The target is a class I SAM-dependent methyltransferase from Microcoleaceae, or possibly one domain of it.

Target sequence: MSDRIRARNRINIRCGNRDSPNPILIAQRRSQWQITGIDLSANMLFIGNQNVEQAGLEQQIKLEQIDSKQLPYPDATFDMVISNSIVHHLTNPLLFFQEIQRLLKPQGGIFLRDLTRPSSETELNSLVEQYARDCNEHQKKLFRDSLNAAYTLDEIINFIESVGLENMRIYQSSDRHWTAERSYRPPK

Starting minibinder sequence: MTEEEERELLRNIEGDPEETKRMAREFLLKNGVDESQVKAIIPHVFVYVGPSFKIIILIREKPPN

Structure prediction before any mutation:
Amino acid sequence: MSDRIRARNRINIRCGNRDSPNPILIAQRRSQWQITGIDLSANMLFIGNQNVEQAGLEQQIKLEQIDSKQLPYPDATFDMVISNSIVHHLTNPLLFFQEIQRLLKPQGGIFLRDLTRPSSETELNSLVEQYARDCNEHQKKLFRDSLNAAYTLDEIINFIESVGLENMRIYQSSDRHWTAERSYRPPK
Amino acid sequence: MTEEEERELLRNIEGDPEETKRMAREFLLKNGVDESQVKAIIPHVFVYVGPSFKIIILIREKPPN
Repeated sequence: MSDRIRARNRINIRCGNRDSPNPILIAQRRSQWQITGIDLSANMLFIGNQNVEQAGLEQQIKLEQIDSKQLPYPDATFDMVISNSIVHHLTNPLLFFQEIQRLLKPQGGIFLRDLTRPSSETELNSLVEQYARDCNEHQKKLFRDSLNAAYTLDEIINFIESVGLENMRIYQSSDRHWTAERSYRPPK
Repeated sequence: MTEEEERELLRNIEGDPEETKRMAREFLLKNGVDESQVKAIIPHVFVYVGPSFKIIILIREKPPN
């Protein structure tokens, strides 16, 4: 324990700008990153691309309206993926996880977050009471339907394992959401 | 359903946009994207998603040239 602490401290100090044959695993890279955001409405896409251009970021940020189940990019194009609230809209989420595996480099980083289907009607009703208490019946139905369309944590684990995504941490991250993540390991 | 009521309901389903931006920022920083680039990128990507926070973000390192 003490040896590890001393070694890390000395390495960190000595890894300043002058003397190490530097660690391949530098925590921050100075590379320029390109971002593609997808699944936007046509109106938001138009407004968003104008704002990106006005900010001078069009070489870094591209906003597109593309089907999330079949993306027009070559295998192993991307280093990282972040997704929020896509999976509970999918009737066959296996295709989505397959596309993530196809598009990512082997050491690619992953951060996915989505609704978890409650394990019982009691839990479902408790969530509706907590988060949709003052909603009208249409709103309550929307909330219930979203939760019922979602997948359980075990189903998500099974999908991720079946497509061969390795080294994933998969856990319940709120009372109604799961998270699946994997750290990025940059290539040399 | 009013736009405000729809936004609050979607926030409860999809997550708070500010929390989602914070989580994305933390993920990028943890994984080696430097702070100046994160500050330039995250506000523009997540602002343009609108009231619904369904999004996929694909990230690649730009080649040296």

Every structure and every effect on binding described here is a computational prediction, and none has been measured.

The first mutant, Glu35Gln/Ile59Val, is predicted to be neutral, so the starting design remains the template. Binder position 35 has no steady contact with either side chain. On the binder's strand, valine at 59 no longer reaches target Ile82, but it keeps the packing on target Trp33, Ile35 and Met80 and the backbone hydrogen bonds, which seems to be enough.

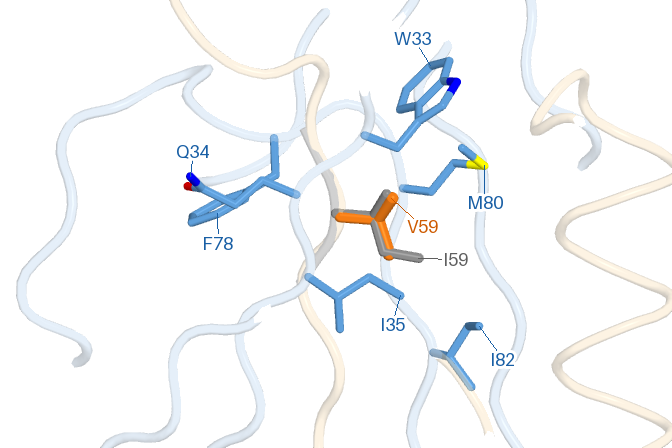
Ile59Val near target Trp33, Ile35, Met80 and Ile82, with the old side chain gray, the new one orange and the target blue. Dashes in these pictures mark polar contacts in a single prediction; a bond that most other predictions lack is treated as absent in the text.

Glu5His/Ala40Ser/Arg60Pro comes out far behind in the prediction and is dropped. Binder position 5 only grazes the target either way, and Ser40 loses alanine's contact with target Leu57. Binder Arg60 pairs its backbone with target Gln34, whereas proline has no amide hydrogen to donate and ends up against target Ser85 and Ile86 in a shifted pose. Disrupted strand pairing is the likeliest cause.

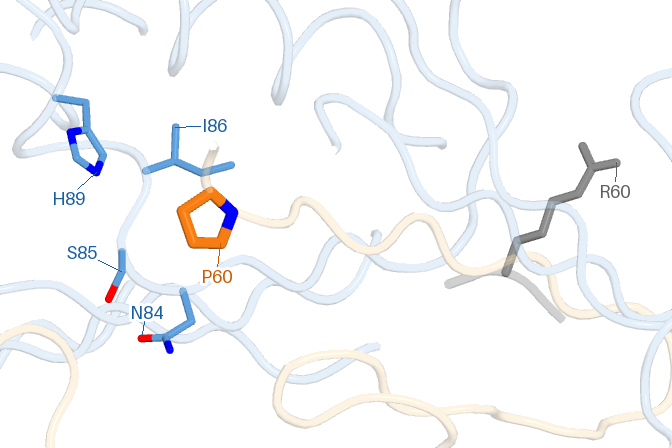
Arg60Pro near target Ser85 and Ile86, with the old binder laid onto the new pose.

Met23Leu/Tyr48Phe makes no real difference to the prediction, and the template stands. In the binder's second helix, leucine packs on target Phe111 and Arg113 just as methionine does. Phe48, in a binder loop, keeps target Gly48 but loses Asn51, so the tyrosine hydroxyl looks dispensable.

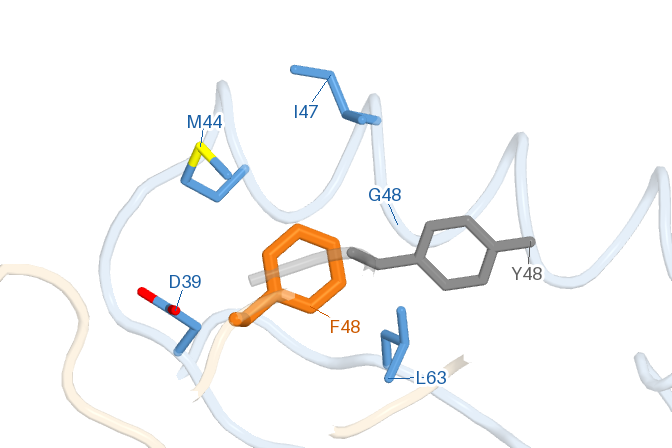
Tyr48Phe near target Ile47 and Gly48, with the old binder laid onto the new pose.

With Ile13Lys/Leu28Ile, the binder is far less likely to bind, by the model, and the template is kept. Binder position 28 touches target Ile82 in both forms. Ile13, in the binder's first helix, packs on target Leu115, Phe143 and Ser146; lysine retains only Phe143 of these and forms a salt bridge with target Asp134 in a different pose. A charge probably suits this largely hydrophobic patch poorly.

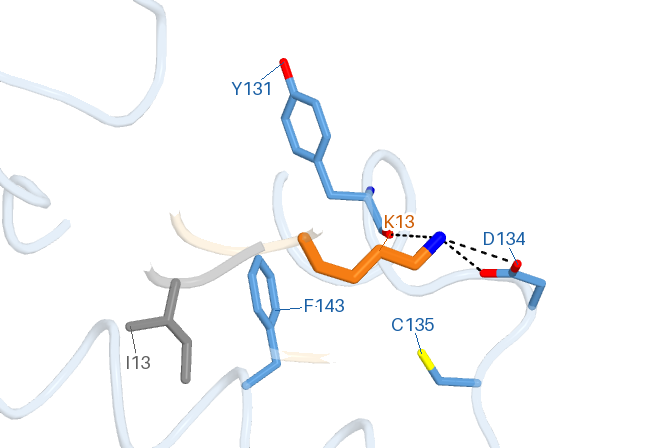
Ile13Lys near target Tyr131, Asp134 and Phe143, with the old binder laid onto the new pose.

Glu14Asn/Asn31Val/Glu61Thr is predicted to be strongly deleterious and is discarded. In the template, binder Glu14 lies against target Ser85, Asn31 hydrogen-bonds to the backbone of target Tyr184, and Glu61 to target Ser31. Valine cannot make a side-chain hydrogen bond, and threonine may be too short, but the mutant has no reliable pose from which to assign blame.

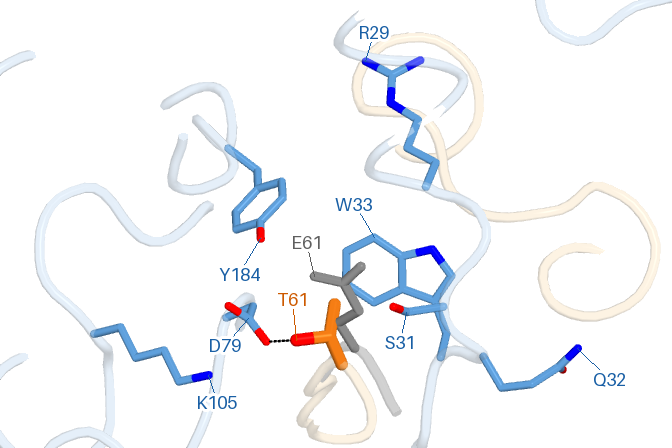
Glu61Thr near target Ser31, Trp33 and Asp79.

Phe27Ile/Ala40Glu falls far behind in the prediction and is also set aside. Binder Phe27 covers a broad hydrophobic surface formed by target Met80, Ile82, Gly109, Ile110 and Phe111, which isoleucine would fill less well. Glutamate at binder position 40 would bring a charge up to target Leu57. Either could matter, as the model cannot place this binder with confidence.

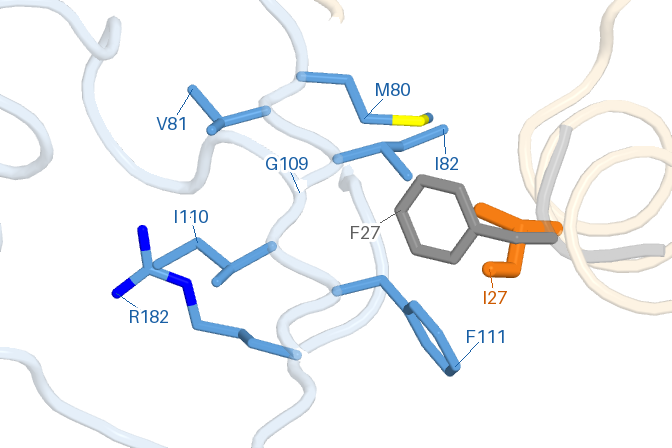
Phe27Ile near target Met80, Ile82 and Phe111.

Asn12Tyr/Leu29Ala is less likely to bind, by the model, and is not kept. Tyrosine at binder position 12 still packs on target Tyr131 but loses asparagine's hydrogen bond to that residue's backbone. Binder position 29 has no steady contact before or after. The ring's bulk or a change within the binder may be responsible; the contacts do not settle it.

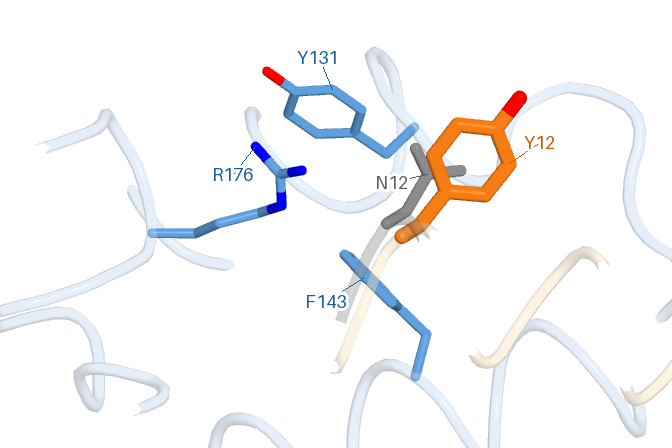
Asn12Tyr near target Tyr131, Phe143 and Arg176.

For Asn12Gly/Glu19Arg/Ile56Val the predicted effect is neutral, leaving the template as it is. Binder Gly12 has no steady contact at all, which suggests that the asparagine's hydrogen bond is not essential. Binder Arg19 approaches the like charge of target Arg113 but gains a hydrogen bond to the backbone of target Ser173. On the strand, Val56 preserves the packing on target Ile86 and Phe96.

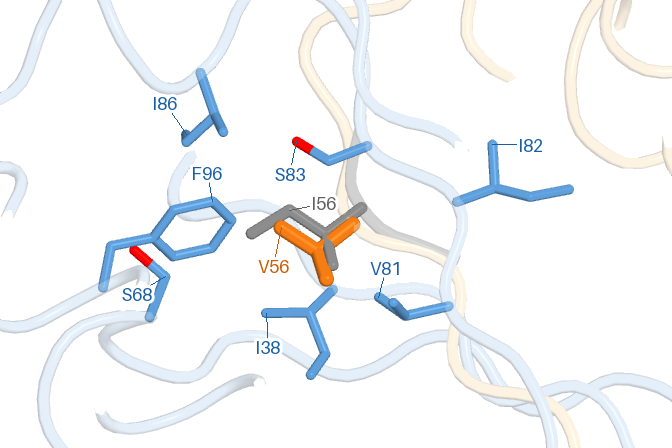
Ile56Val near target Ile38, Ile86 and Phe96.

Leu10Met/Glu14Gln comes out ahead in the prediction and becomes the template. Binder Leu10 has no steady contact, whereas the longer, flexible methionine packs on target Gln139, Leu142 and Phe143. Binder position 14 leaves target Asn84 and Ser85 and, as glutamine, packs on target Phe143 and hydrogen-bonds to target Ser146. Binder Glu6 gains a hydrogen bond to target Gln139, while Met1 and Leu9 give up their packing there. The first helix appears to settle into a better fit, though the two replacements cannot be credited separately.

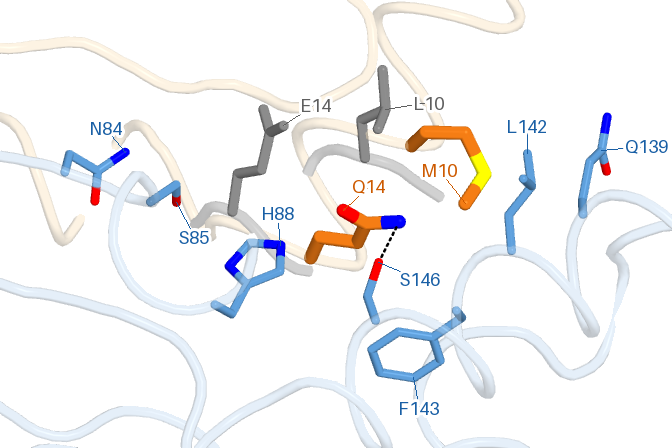
Glu14Gln and Leu10Met near target Gln139, Leu142, Phe143 and Ser146.

Gln14Asn/Tyr48Phe/Ile57Val is about as likely to bind as the new template, by the model, and is not adopted. Binder Asn14 trades target Phe143 for Leu115 and keeps the bond to Ser146, so either amide seems to serve. Binder Phe48 loses most of the tyrosine's contacts, including a hydrogen bond to target Asn51. Binder Val57 still pairs with and packs on target Ile82.

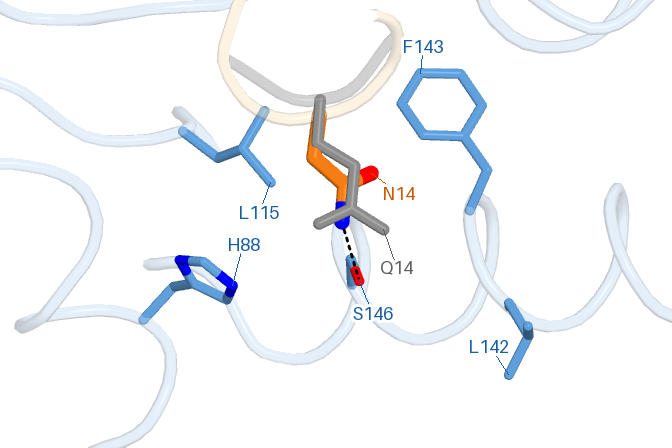
Gln14Asn near target Leu115, Phe143 and Ser146.

The prediction puts Glu19Ser/Met23Tyr behind the template, which stays. Binder Ser19 gains a hydrogen bond to target Arg113, and Tyr23 gains one to the backbone of target Ser173 while losing methionine's contact with target Thr179. The new bonds bring no net benefit, perhaps because a rigid ring fits here less well than methionine or leucine.

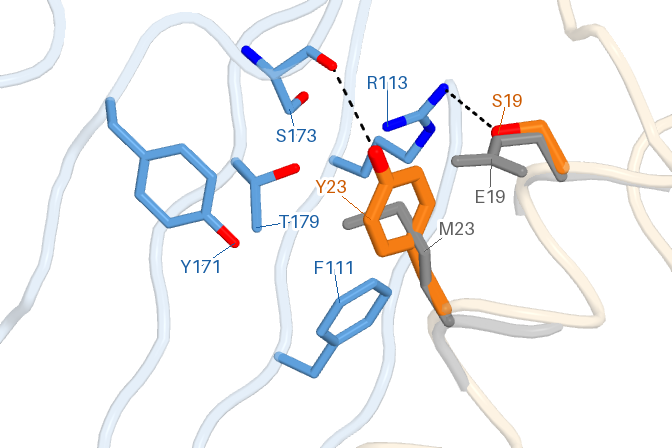
Met23Tyr and Glu19Ser near target Phe111, Arg113, Ser173 and Thr179.

Ala40Trp/Tyr48Val/Leu58Phe is far less likely to bind, by the model, and is rejected. Binder Leu58 packs on target Tyr73, Phe78 and Val81, and Ala40 on target Leu57, so larger rings could crowd either site. Valine also removes the ring that binder Tyr48 lays on target Ile47 and Gly48. No dependable pose emerges to distinguish these possibilities.

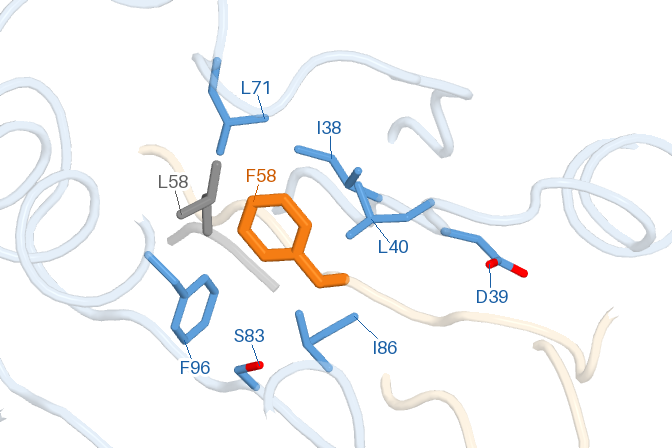
Leu58Phe laid onto the earlier design's pose, with target Ile38, Leu71, Ile86 and Phe96 among the residues drawn.

Met1Tyr/Leu9Val/Leu28Met is predicted to be deleterious and goes no further. Binder Tyr1 picks up target Leu142, Val9 moves from target Cys135 to Gln139, Leu142 and Phe143, and Met28 stays on target Ile82. Binder Glu6, however, loses its hold on target Gln139, so the added packing may come at the expense of the first helix's preferred seating.

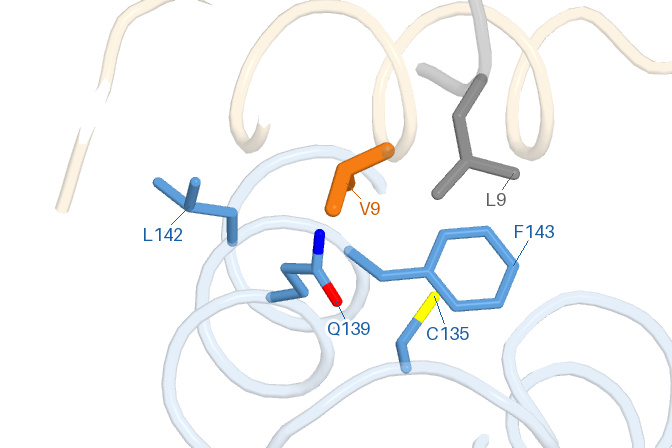
Leu9Val near target Cys135, Gln139, Leu142 and Phe143, with the old binder laid onto the new pose.

Glu6Leu/Met23Arg ends far behind in the prediction, and the template is unchanged. Leucine cannot make binder Glu6's hydrogen bond to target Gln139, and arginine at binder position 23 would put a positive charge beside target Arg113 and Phe111. Both are plausible costs, but the pose is too uncertain to check them.

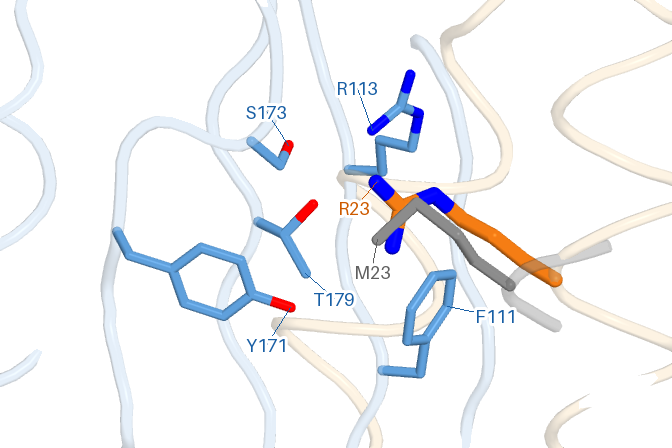
Met23Arg laid onto the earlier design's pose, near target Phe111, Arg113 and Thr179.

By the model, Met10Leu/Gln37Glu is less likely to bind, and it is not retained. Glu37, in the binder's third helix, adds hydrogen bonds to target Ser31, Gln32 and Trp33. Yet the pose shifts, binder Leu10 again has no steady contact, and Glu6 leaves target Gln139. This is consistent with Met10 anchoring the first helix, although Glu37 may share the blame.

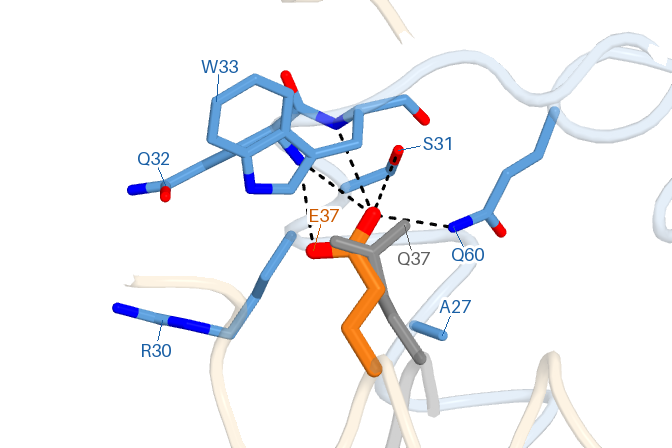
Gln37Glu near target Ser31, Gln32 and Trp33.

A deleterious effect is predicted for Glu6Asn/Phe53Tyr, so the template holds. The shorter Asn6 of the binder loses target Gln139, and Met10 slips off target Gln139 and Leu142. In the binder loop before the strand, Tyr53 keeps a backbone hydrogen bond to target Asn84 but loses the packing there and the bond to Ser85. Glu6 may help hold Met10 in place.

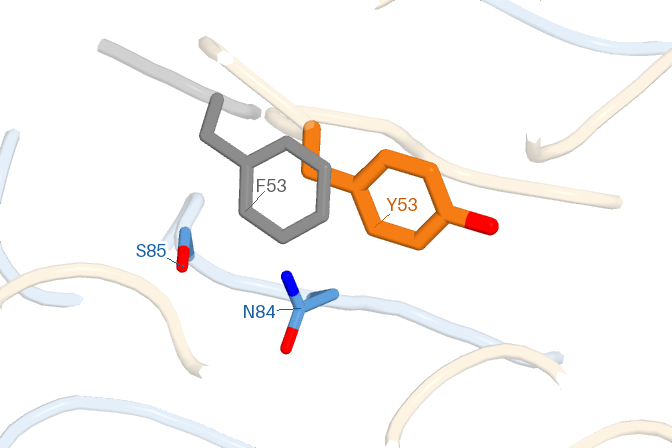
Phe53Tyr near target Asn84 and Ser85.

Val45Ala/Ile56Phe/Arg60Lys is predicted to be beneficial and becomes the template. Binder position 45 barely meets the target with either side chain, and Lys60 preserves the backbone pairing with target Gln34. Binder Phe56 keeps isoleucine's contacts with target Ile86 and Phe96 and also reaches target Ile38, Leu71 and Val81, while binder Ser52 gains hydrogen bonds to target Ser85 and His89. Fuller occupation of this hydrophobic pocket is the most plausible explanation, though Ile56Phe is not tested alone.

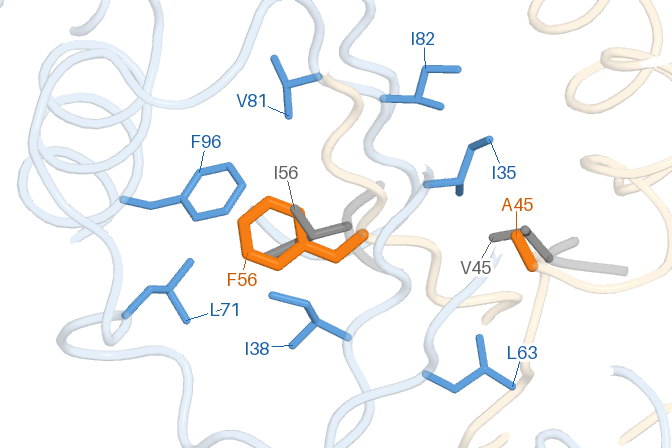
Ile56Phe and Val45Ala near target Ile35, Ile38, Leu71, Val81 and Phe96.

The best design overall therefore carries Leu10Met/Glu14Gln/Val45Ala/Ile56Phe/Arg60Lys. It comes out far ahead of the starting design in the prediction, with a confidently modelled interface.

Final sequence: MTEEEERELMRNIQGDPEETKRMAREFLLKNGVDESQVKAIIPHAFVYVGPSFKIFILIKEKPPN

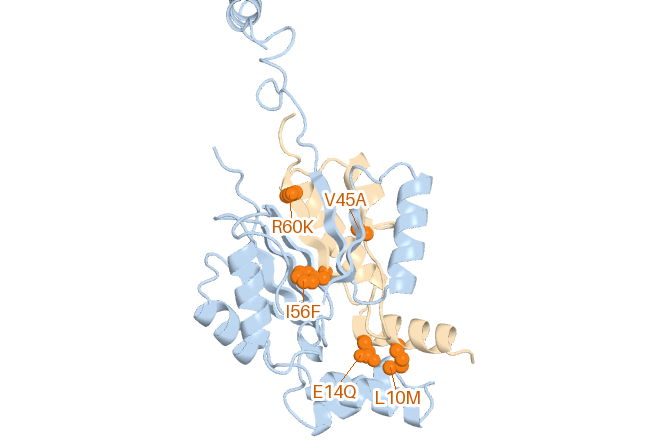
The final complex, with the target pale blue, the binder pale orange and the side chains that differ from the start as orange spheres.

For this target, the predictions favor a binder strand at positions 55 to 60 that pairs with the target backbone on both sides, along Gln34 to Ile38 and Asp79 to Asn84. The preferred strand has phenylalanine in the pocket at 56, leucine at 58, isoleucine or valine at 57 and 59, and lysine or arginine at 60.

In the binder's first helix, they favor hydrophobic Met10 and Ile13 against target Phe143, an amide at 14 for target Ser146, and Glu6 for target Gln139. In the second, they favor Phe27 on the surface around target Ile82 and Phe111, with methionine or leucine at 23.

Although these replacements are only tested in combination, the predictions argue against proline in the strand, positive charge at binder positions 13 or 23, and anything larger than alanine at 40. Extra hydrogen bonds do not appear to make up for lost hydrophobic packing.